Interviewer: The target is an AraC-like DNA-binding protein from an unclassified Luteibacter: MAYIRPEARLSELQARHIAAYMEANLSAHMPLYQLASVVHLSVGHFCRAFKGRFGERPRAYLMRRRIAYAKWMMLSTDQPLSEIALACGMADQPHFSNVFRRMTGETPSRWRAEHRQPMAEVVEPA

The starting antibody Fv, numbered sequentially along each chain, is: VH: QVQLVQSGAEVKKPGSSVKVSCKASGGSFRDSVISWVRQAPGQGLEWMGGIFVKYNAANYAQKFQGRVTITADESTSTAYMELSSLRSEDTAVYYCARGDPGTGFFYLEYWGRGTLVTVSS VL: DIQMTQSPSTLSASVGDRVTITCRASEGIGNELAWYQQKPGKAPKLLIYKADFLESGVPSRFSGSRSGTEFTLTISSLQPDDFATYYCQQGQSYPLTFGGGTKVEIK

The predicted pose of the binder on its target:
């Protein structure tokens, strides 16, 4: 490349910090301005620098991680999809369903029905 | 410092079951995923399943579905893996491993020393 | 399941050599790849996570890189302590899957 702005990519320390922050807070609301502030950048600069380092936009990265987590919960528990949506940081079940369908091609309920194996009922220890 | 201490080696007969324990200390056991990974002699690593402790939410690799049960007891900070209907090909070292928030639940940052399970007639 | 194809299965090298090991995912996994080192009789040790983040306490001669679905572990200057078997593992989705391993033998 003939020219790269000095902040075209997150530094190694910035990248490690934001990735750790996202992984630790998957269930929480994380607007872009909050993510950018973790690494002390403006929102516009953060989005460019994040994509330069990770190869995908911050929201896409976060949603990919959240969907992976949601799939775990959908297969390992009998929790309603509305509860799983909230545990994965989605606003509600309709929003979760839209994101899930965009990323996997199926609704969460259909996907769960097709991939779920019969499970013994979970018994909490006394 | 996170440490994982596993129960001792076991010798088992075909058709029986084994239950291996993994006691965690340090960090937050509740906020972790405990995975079980086995390694047959001279072979590679094989993920068997794992449990998200906070949610009591266990998943298993398809190969072990129906034979493995993974549980966790928060009061003792101990995870368990029980493998039933043992055969000679289940002879392996069984590791527990732990993924935490931050690095990521699907990254096995901390490992026990392993438990050798020998299945022979 | 996401299959991880690791190569080579065995590699012989001398102290000071640059060593590279590759791992290819059967589908897109983003940057969700770990590298582990395992010495005989010991548990695996996490070296690298999220393709190129070095775990705390791991020497800087270890590095990771990614091109699409192909991932590389590099040891810039092989040391005697680096004789071990190396495994990749995808952390994108259940079930977690490992590559077949690369045994690095010192000549």
């Amino acid at each position: 490349m003939a020219y790269i702005r000095p902040e075209a990519r997150l530094s190694e320390l910035q990248a490690r910090h934001i990735a750790a922050y996202m992984e630790a807070n998957l269930s929480a609301h994380m607007p872009l301005y909050q993510l950018a502030s973790v690494v002390h950048l403006s929102v516009g600069h953060f989005c460019r620098a994040f994509k330069g380092r990770f190869g995908e936009r911050p929201r896409a990265y976060l949603m990919r991680r959240r969907i992976a987590y949601a799939k775990w919960m959908m297969l390992s528990t009998d929790q309603p999809l509305s509860e799983i949506a909230l545990a994965c940081g989605m606003a509600d079940q309709p929003h979760f369903s839209n994101v899930f369908r965009r990323m996997t091609g199926e609704t969460p309920s259909r996907w769960r029905a097709e991939h779920r194996q019969p499970m013994a009922e979970v018994v909490e220890p006394a | 410092q996170v440490q994982l201490v596993q129960s001792g080696a076991e010798v088992k007969k075909p058709g029986s079951s084994v239950k291996v324990s993994c006691k965690a200390s340090g960090g937050s056991f509740r906020d972790s995923v405990i995975s079980w990974v086995r390694q047959a002699p001279g072979q590679g690593l094989e993920w068997m399943g794992g449990i998200f402790v906070k949610y009591n939410a266990a998943n298993y690799a398809q190969k072990f579905q129906g034979r493995v049960t993974i549980t966790a007891d928060e009061s003792t900070s101990t995870a368990y893996m029980e493998l039933s209907s043992l055969r000679s090909e289940d002879t392996a070292v069984y590791y527990c491993a732990r993924g935490d928030p931050g690095t990521g639940f699907f990254y096995l940052e901390y490992w026990g020393r392993g438990t050798l399970v020998t299945v022979s007639s | 399941d996401i299959q991880m194809t690791q190569s080579p299965s065995t590699l012989s090298a001398s102290v000071g050599d640059r060593v590279t090991i590759t791992c290819r995912a059967s589908e897109g996994i983003g940057n969700e790849l770990a590298w582990y080192q395992q010495k005989p009789g010991k548990a695996p040790k996490l070296l690298i996570y999220k393709a190129d983040f070095l775990e705390s306490g791991v020497p800087s001669r270890f590095s990771g890189s990614r091109s699409g679905t192909e991932f590389t572990l590099t040891i810039s200057s092989l040391q005697p302590d680096d004789f071990a078997t190396y495994y990749c593992q995808q952390g994108q989705s259940y079930p977690l899957t490992f590559g077949g391993g690369t045994k690095v033998e010192i000549k």

Designer: Every structure and binding effect we discuss is computed rather than measured.

Interviewer: Does heavy F106→I with light N31→D favour binding or disfavour it?

Designer: The prediction strongly disfavours it. Heavy F106 rests against target W72, while light N31 only grazes target F54, Y61 and R64. The variant cannot be placed reliably, so blaming the lost aromatic ring is a guess. The starting design remains our reference.

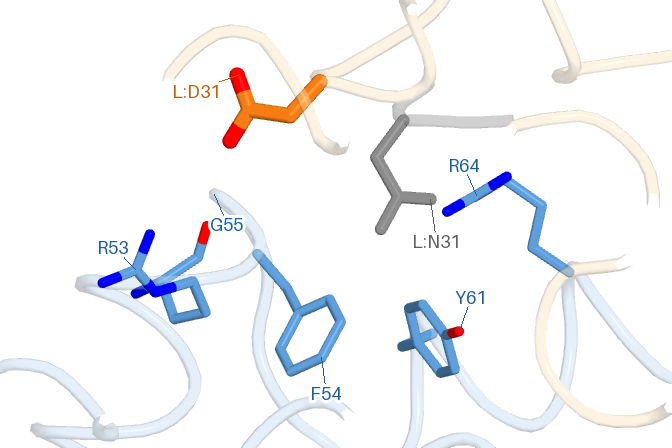
Light N31→D, old side chain gray and new orange, with target residues including F54, Y61 and R64 in blue. In every panel, a dashed line is a polar contact in that particular model; the text counts only contacts that most of the models share.

Interviewer: How do you rate heavy G102→D with light E32→R?

Designer: Most likely very harmful, by prediction. Light E32 forms salt bridges with target R64 and R65, which arginine could repel. Heavy G102 lies near target E23, where aspartate could also meet its own charge. Both explanations are inferences, since the variant's pose is uncertain.

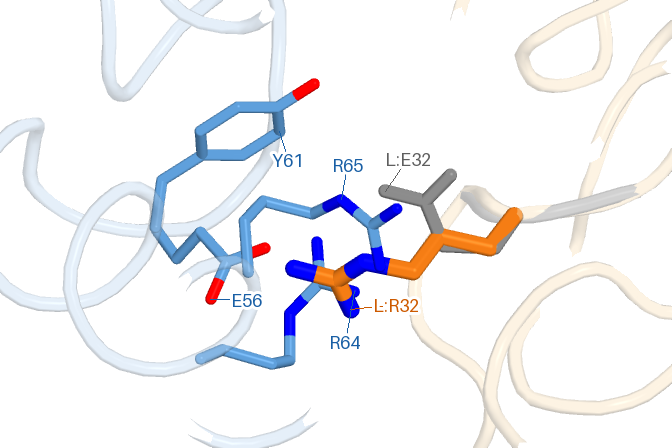
Light E32→R, laid onto the earlier design's pose, with target E56, Y61, R64 and R65.

Interviewer: With heavy G50→S and light L54→M, is binding stronger or weaker than the reference's?

Designer: Weaker, as modelled. Light M54 keeps the backbone hydrogen bond to target R16 and adds one to E12. But target W72 loses its faint contact with heavy position 50, its packing with heavy W47, and its hydrogen bonds with heavy A57 and N59. Even serine may be enough to disturb that cluster.

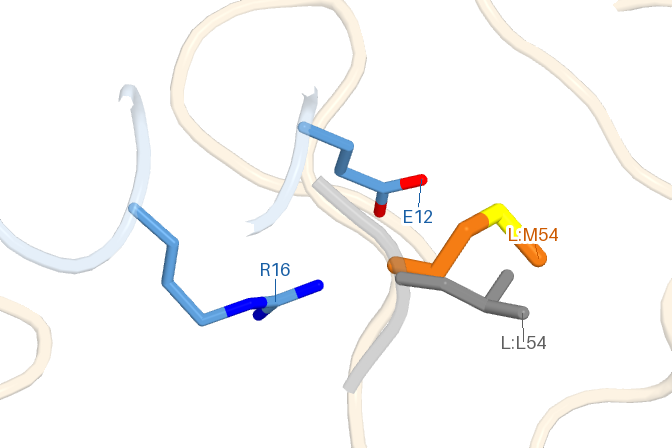
Light L54→M with target E12 and R16.

Interviewer: Do heavy T103→K and light E32→Y favour binding?

Designer: They are predicted to disfavour it heavily. Heavy T103 has no consistent contact to lose, whereas tyrosine at light 32 removes the charge that pairs with target R64 and R65. That is a plausible cause, but no dependable pose emerges to support it.

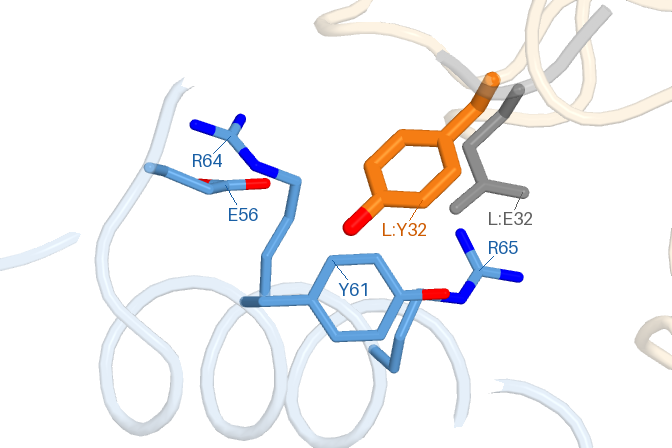
Light E32→Y with target E56, Y61, R64 and R65.

Interviewer: Rate light I29→Y together with light F53→L.

Designer: Harmful to predicted binding. Light F53 lies across target A15, R16, A19 and F54; leucine gives up A19 and F54 and picks up E12. Light position 29 also loses its marginal contact with target R64. New polar links, light D52 to target R9 and light L54 to target E12, apparently don't compensate. The broad ring may cover this patch better.

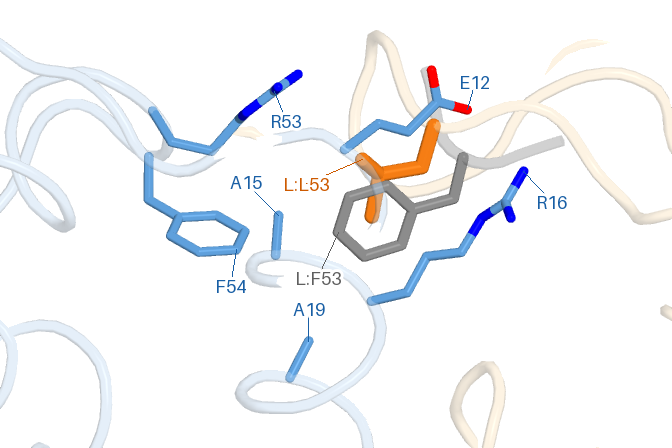
Light F53→L with target E12, A15, R16, A19 and F54.

Interviewer: Is the variant with heavy F52→S and light G91→L a stronger binder or a weaker one?

Designer: A far weaker one, in the prediction. Heavy F52 packs against target Y69, while serine meets target W72 instead. Light 91 just brushes target R65 either way, and light K50 stops packing against target E23. Lost aromatic contact or added bulk at light 91 could each be responsible.

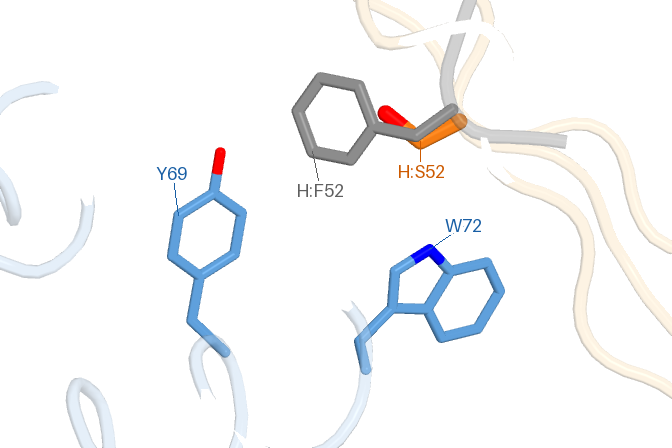
Heavy F52→S with target Y69 and W72.

Interviewer: Does heavy F52→M with light K50→E help binding or hinder it?

Designer: It greatly hinders computed binding. Methionine keeps target Y69 and reaches W72, and light G91 gains a backbone hydrogen bond to target R65. Light E50 still hydrogen-bonds to target Y61, but lacks lysine's packing on target A19 and E23 and its salt bridge to E23. I suspect the charge reversal beside that acid.

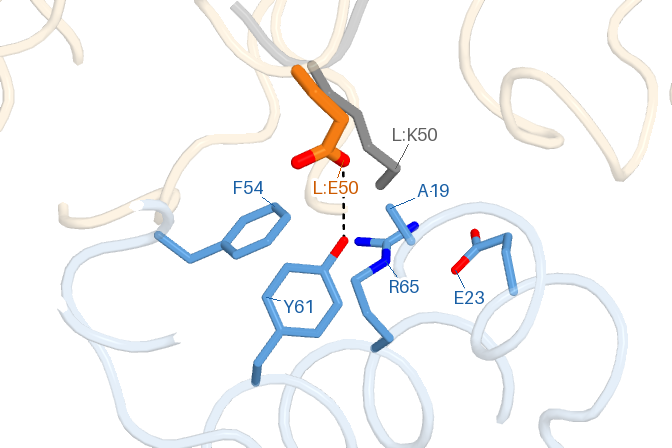
Light K50→E with target A19, E23, Y61 and R65.

Interviewer: What is your rating of heavy G50→P with heavy F106→R?

Designer: Very harmful, the prediction says. Both original residues border target W72, glycine only faintly. Proline restricts the backbone, and arginine puts a charge where a ring was packing. Either could spoil the site, but the variant has no trustworthy pose to inspect.

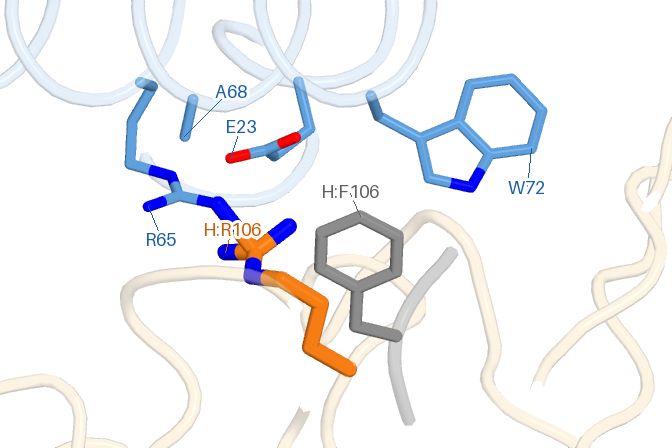
Heavy F106→R with target E23, R65, A68 and W72.

Interviewer: Stronger or weaker with heavy N59→D and light G91→I?

Designer: Expected binding is much weaker. Heavy N59 hydrogen-bonds to target W72's backbone and packs against W72 and S76. Aspartate lacks the amide's hydrogen-bond donor, and isoleucine might crowd light 91, near target R65. With the variant's placement unresolved, both ideas are tentative.

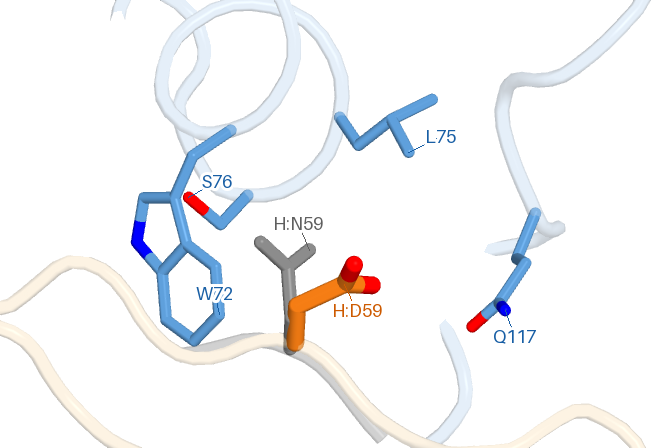
Heavy N59→D with target W72, L75 and S76.

Interviewer: Do light G30→Y and light S93→D favour binding or disfavour it?

Designer: They favour it, as predicted, and this variant becomes the reference. Light G30 only skims target R64, whereas tyrosine packs against both R64 and E56. Light S93 has no regular partner, whereas aspartate forms a salt bridge with target K71. Both swaps put underused positions to work, so neither can take sole credit.

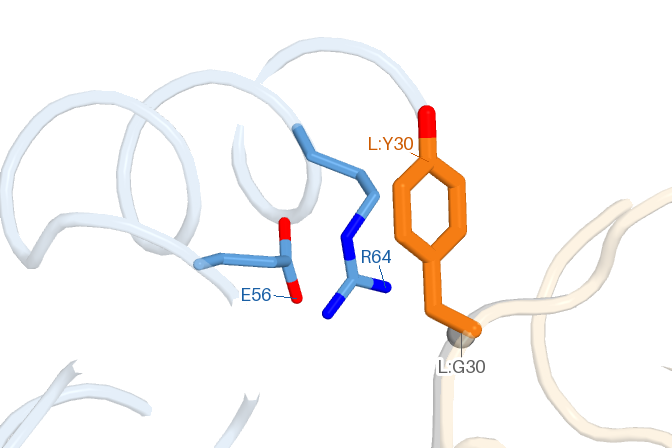
Light G30→Y with target E56 and R64.

Interviewer: On that new reference, rate heavy A58→V with light K50→E.

Designer: Severely harmful, as computed. Heavy 58 stays at the fringe of the interface. Light 50 again loses its salt bridge to target E23, and now its hydrogen bond to target Y61 too. Light F53 leaves target A19, although heavy F105 gains packing on target E23. Two poor variants sharing this reversal suggest that the lysine matters.

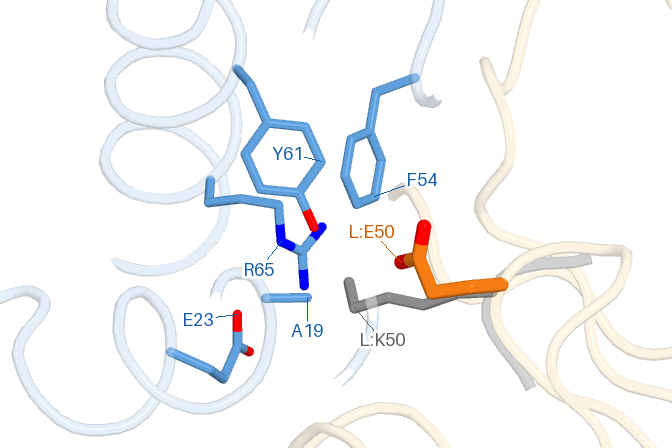
Light K50→E with target A19, E23, F54 and Y61.

Interviewer: Do heavy P101→L and light L54→R make a stronger binder or a weaker one?

Designer: A weaker one, by prediction. Light R54 keeps the backbone bond to target R16 and adds a salt bridge to target E12. But heavy P101's packing on target A24 becomes a glancing touch with leucine. Packing also disappears between light K50 and target E23, and between light Q92 and target R64. Those losses seem to outweigh the new bridge.

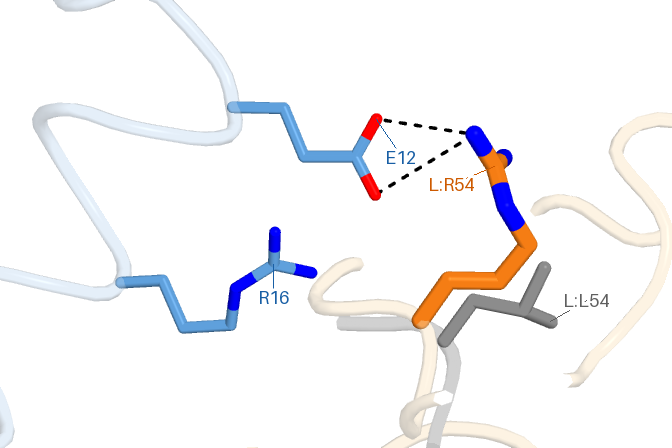
Light L54→R with target E12 and R16.

Interviewer: Is binding favoured by heavy G50→Y with light G91→D?

Designer: It is sharply disfavoured in the model. Where glycine hardly reaches target W72, tyrosine packs against W72 and S76 and hydrogen-bonds to S76. Its neighbours gain contacts with target L75 and T77, but W72 loses heavy W47's packing and the hydrogen bonds from heavy A57 and N59, as in the serine variant. The loop may be displaced, though light 91, which loses its faint contact with target R65, could also contribute.

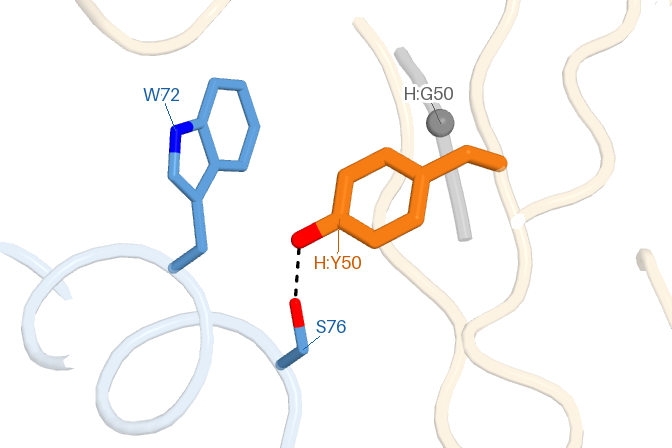
Heavy G50→Y with target W72 and S76.

Interviewer: How would you rate heavy N59→W with light D52→E?

Designer: Most likely very harmful to modelled binding. Light 52 keeps its salt bridge with target R53. Heavy W59 packs against target W72 and L75, but forfeits asparagine's hydrogen bonds to the backbone of target W72 and S76. Light Q92 also stops packing on target R64. I infer that bulk is a poor substitute for those bonds.

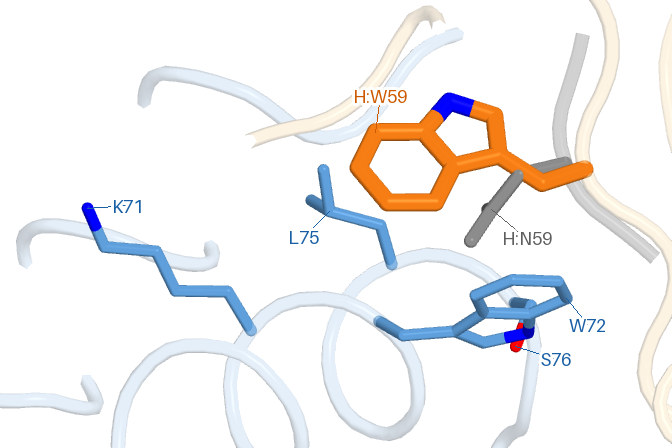
Heavy N59→W with target K71, W72, L75 and S76.

Interviewer: Which describes the variant with heavy V33→L and heavy Y55→H, stronger or weaker?

Designer: Stronger in prediction, so it becomes the reference. Leucine packs against target W72 as valine does, and histidine keeps tyrosine's hydrogen bond to target Y69 and its packing on Y69 and M73. Elsewhere, heavy A57 gains packing on target M73, while target E23 gains packing from heavy P101 and a backbone hydrogen bond from heavy F105. Light E32 loses its unfavourable closeness to target E23, but also its contacts with target R65. The fit may shift subtly; the contacts single out neither swap.

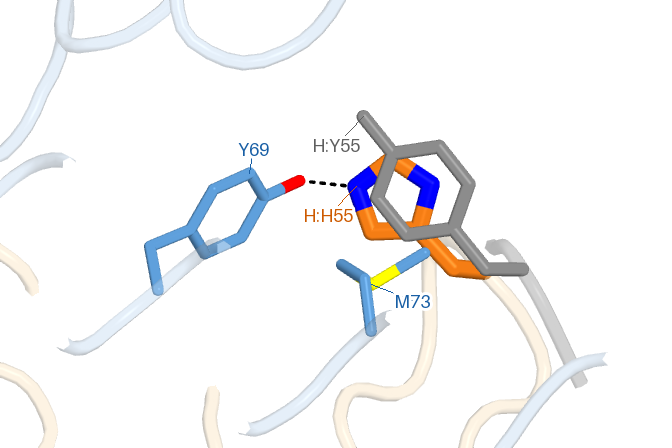
Heavy Y55→H with target Y69 and M73.

Interviewer: Which design is best overall?

Designer: The one carrying heavy V33→L and Y55→H with light G30→Y and S93→D. It is predicted to bind better than the start, with a confidently modelled interface: VH: QVQLVQSGAEVKKPGSSVKVSCKASGGSFRDSLISWVRQAPGQGLEWMGGIFVKHNAANYAQKFQGRVTITADESTSTAYMELSSLRSEDTAVYYCARGDPGTGFFYLEYWGRGTLVTVSS VL: DIQMTQSPSTLSASVGDRVTITCRASEGIYNELAWYQQKPGKAPKLLIYKADFLESGVPSRFSGSRSGTEFTLTISSLQPDDFATYYCQQGQDYPLTFGGGTKVEIK

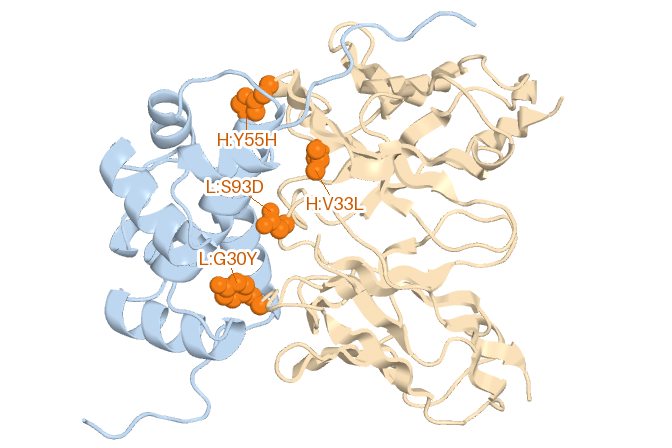
The whole final complex, target pale blue and binder pale orange, with side chains that differ from the start as orange spheres.

Interviewer: What does this target want from a binder?

Designer: The swaps come in pairs, so lessons about single positions are inferences. The predictions favour surrounding target W72 with hydrophobic and aromatic side chains: heavy L33, W47, F52 and F106, and light Y94. Nearby, they favour glycine at heavy 50, asparagine at heavy 59 to bond with the target's backbone, and a hydrogen-bonding ring at heavy 55 against target Y69 and M73.

On the light chain they favour complementary charges: E32 for target R64, K50 near target E23, D52 for target R53 and D93 for target K71. The K50 salt bridge is absent from the final model, though its hydrogen bond to target Y61 remains. Aromatic rings suit light 30, against target E56 and R64, and light 53, against target A15, R16 and F54.

The predictions argue against reversing the charges at light 32 and 50, removing the rings at heavy 52, heavy 106 or light 53, and replacing glycine at heavy 50 or light 91. They also disfavour new contacts that come at the cost of the hydrogen bonds around target W72.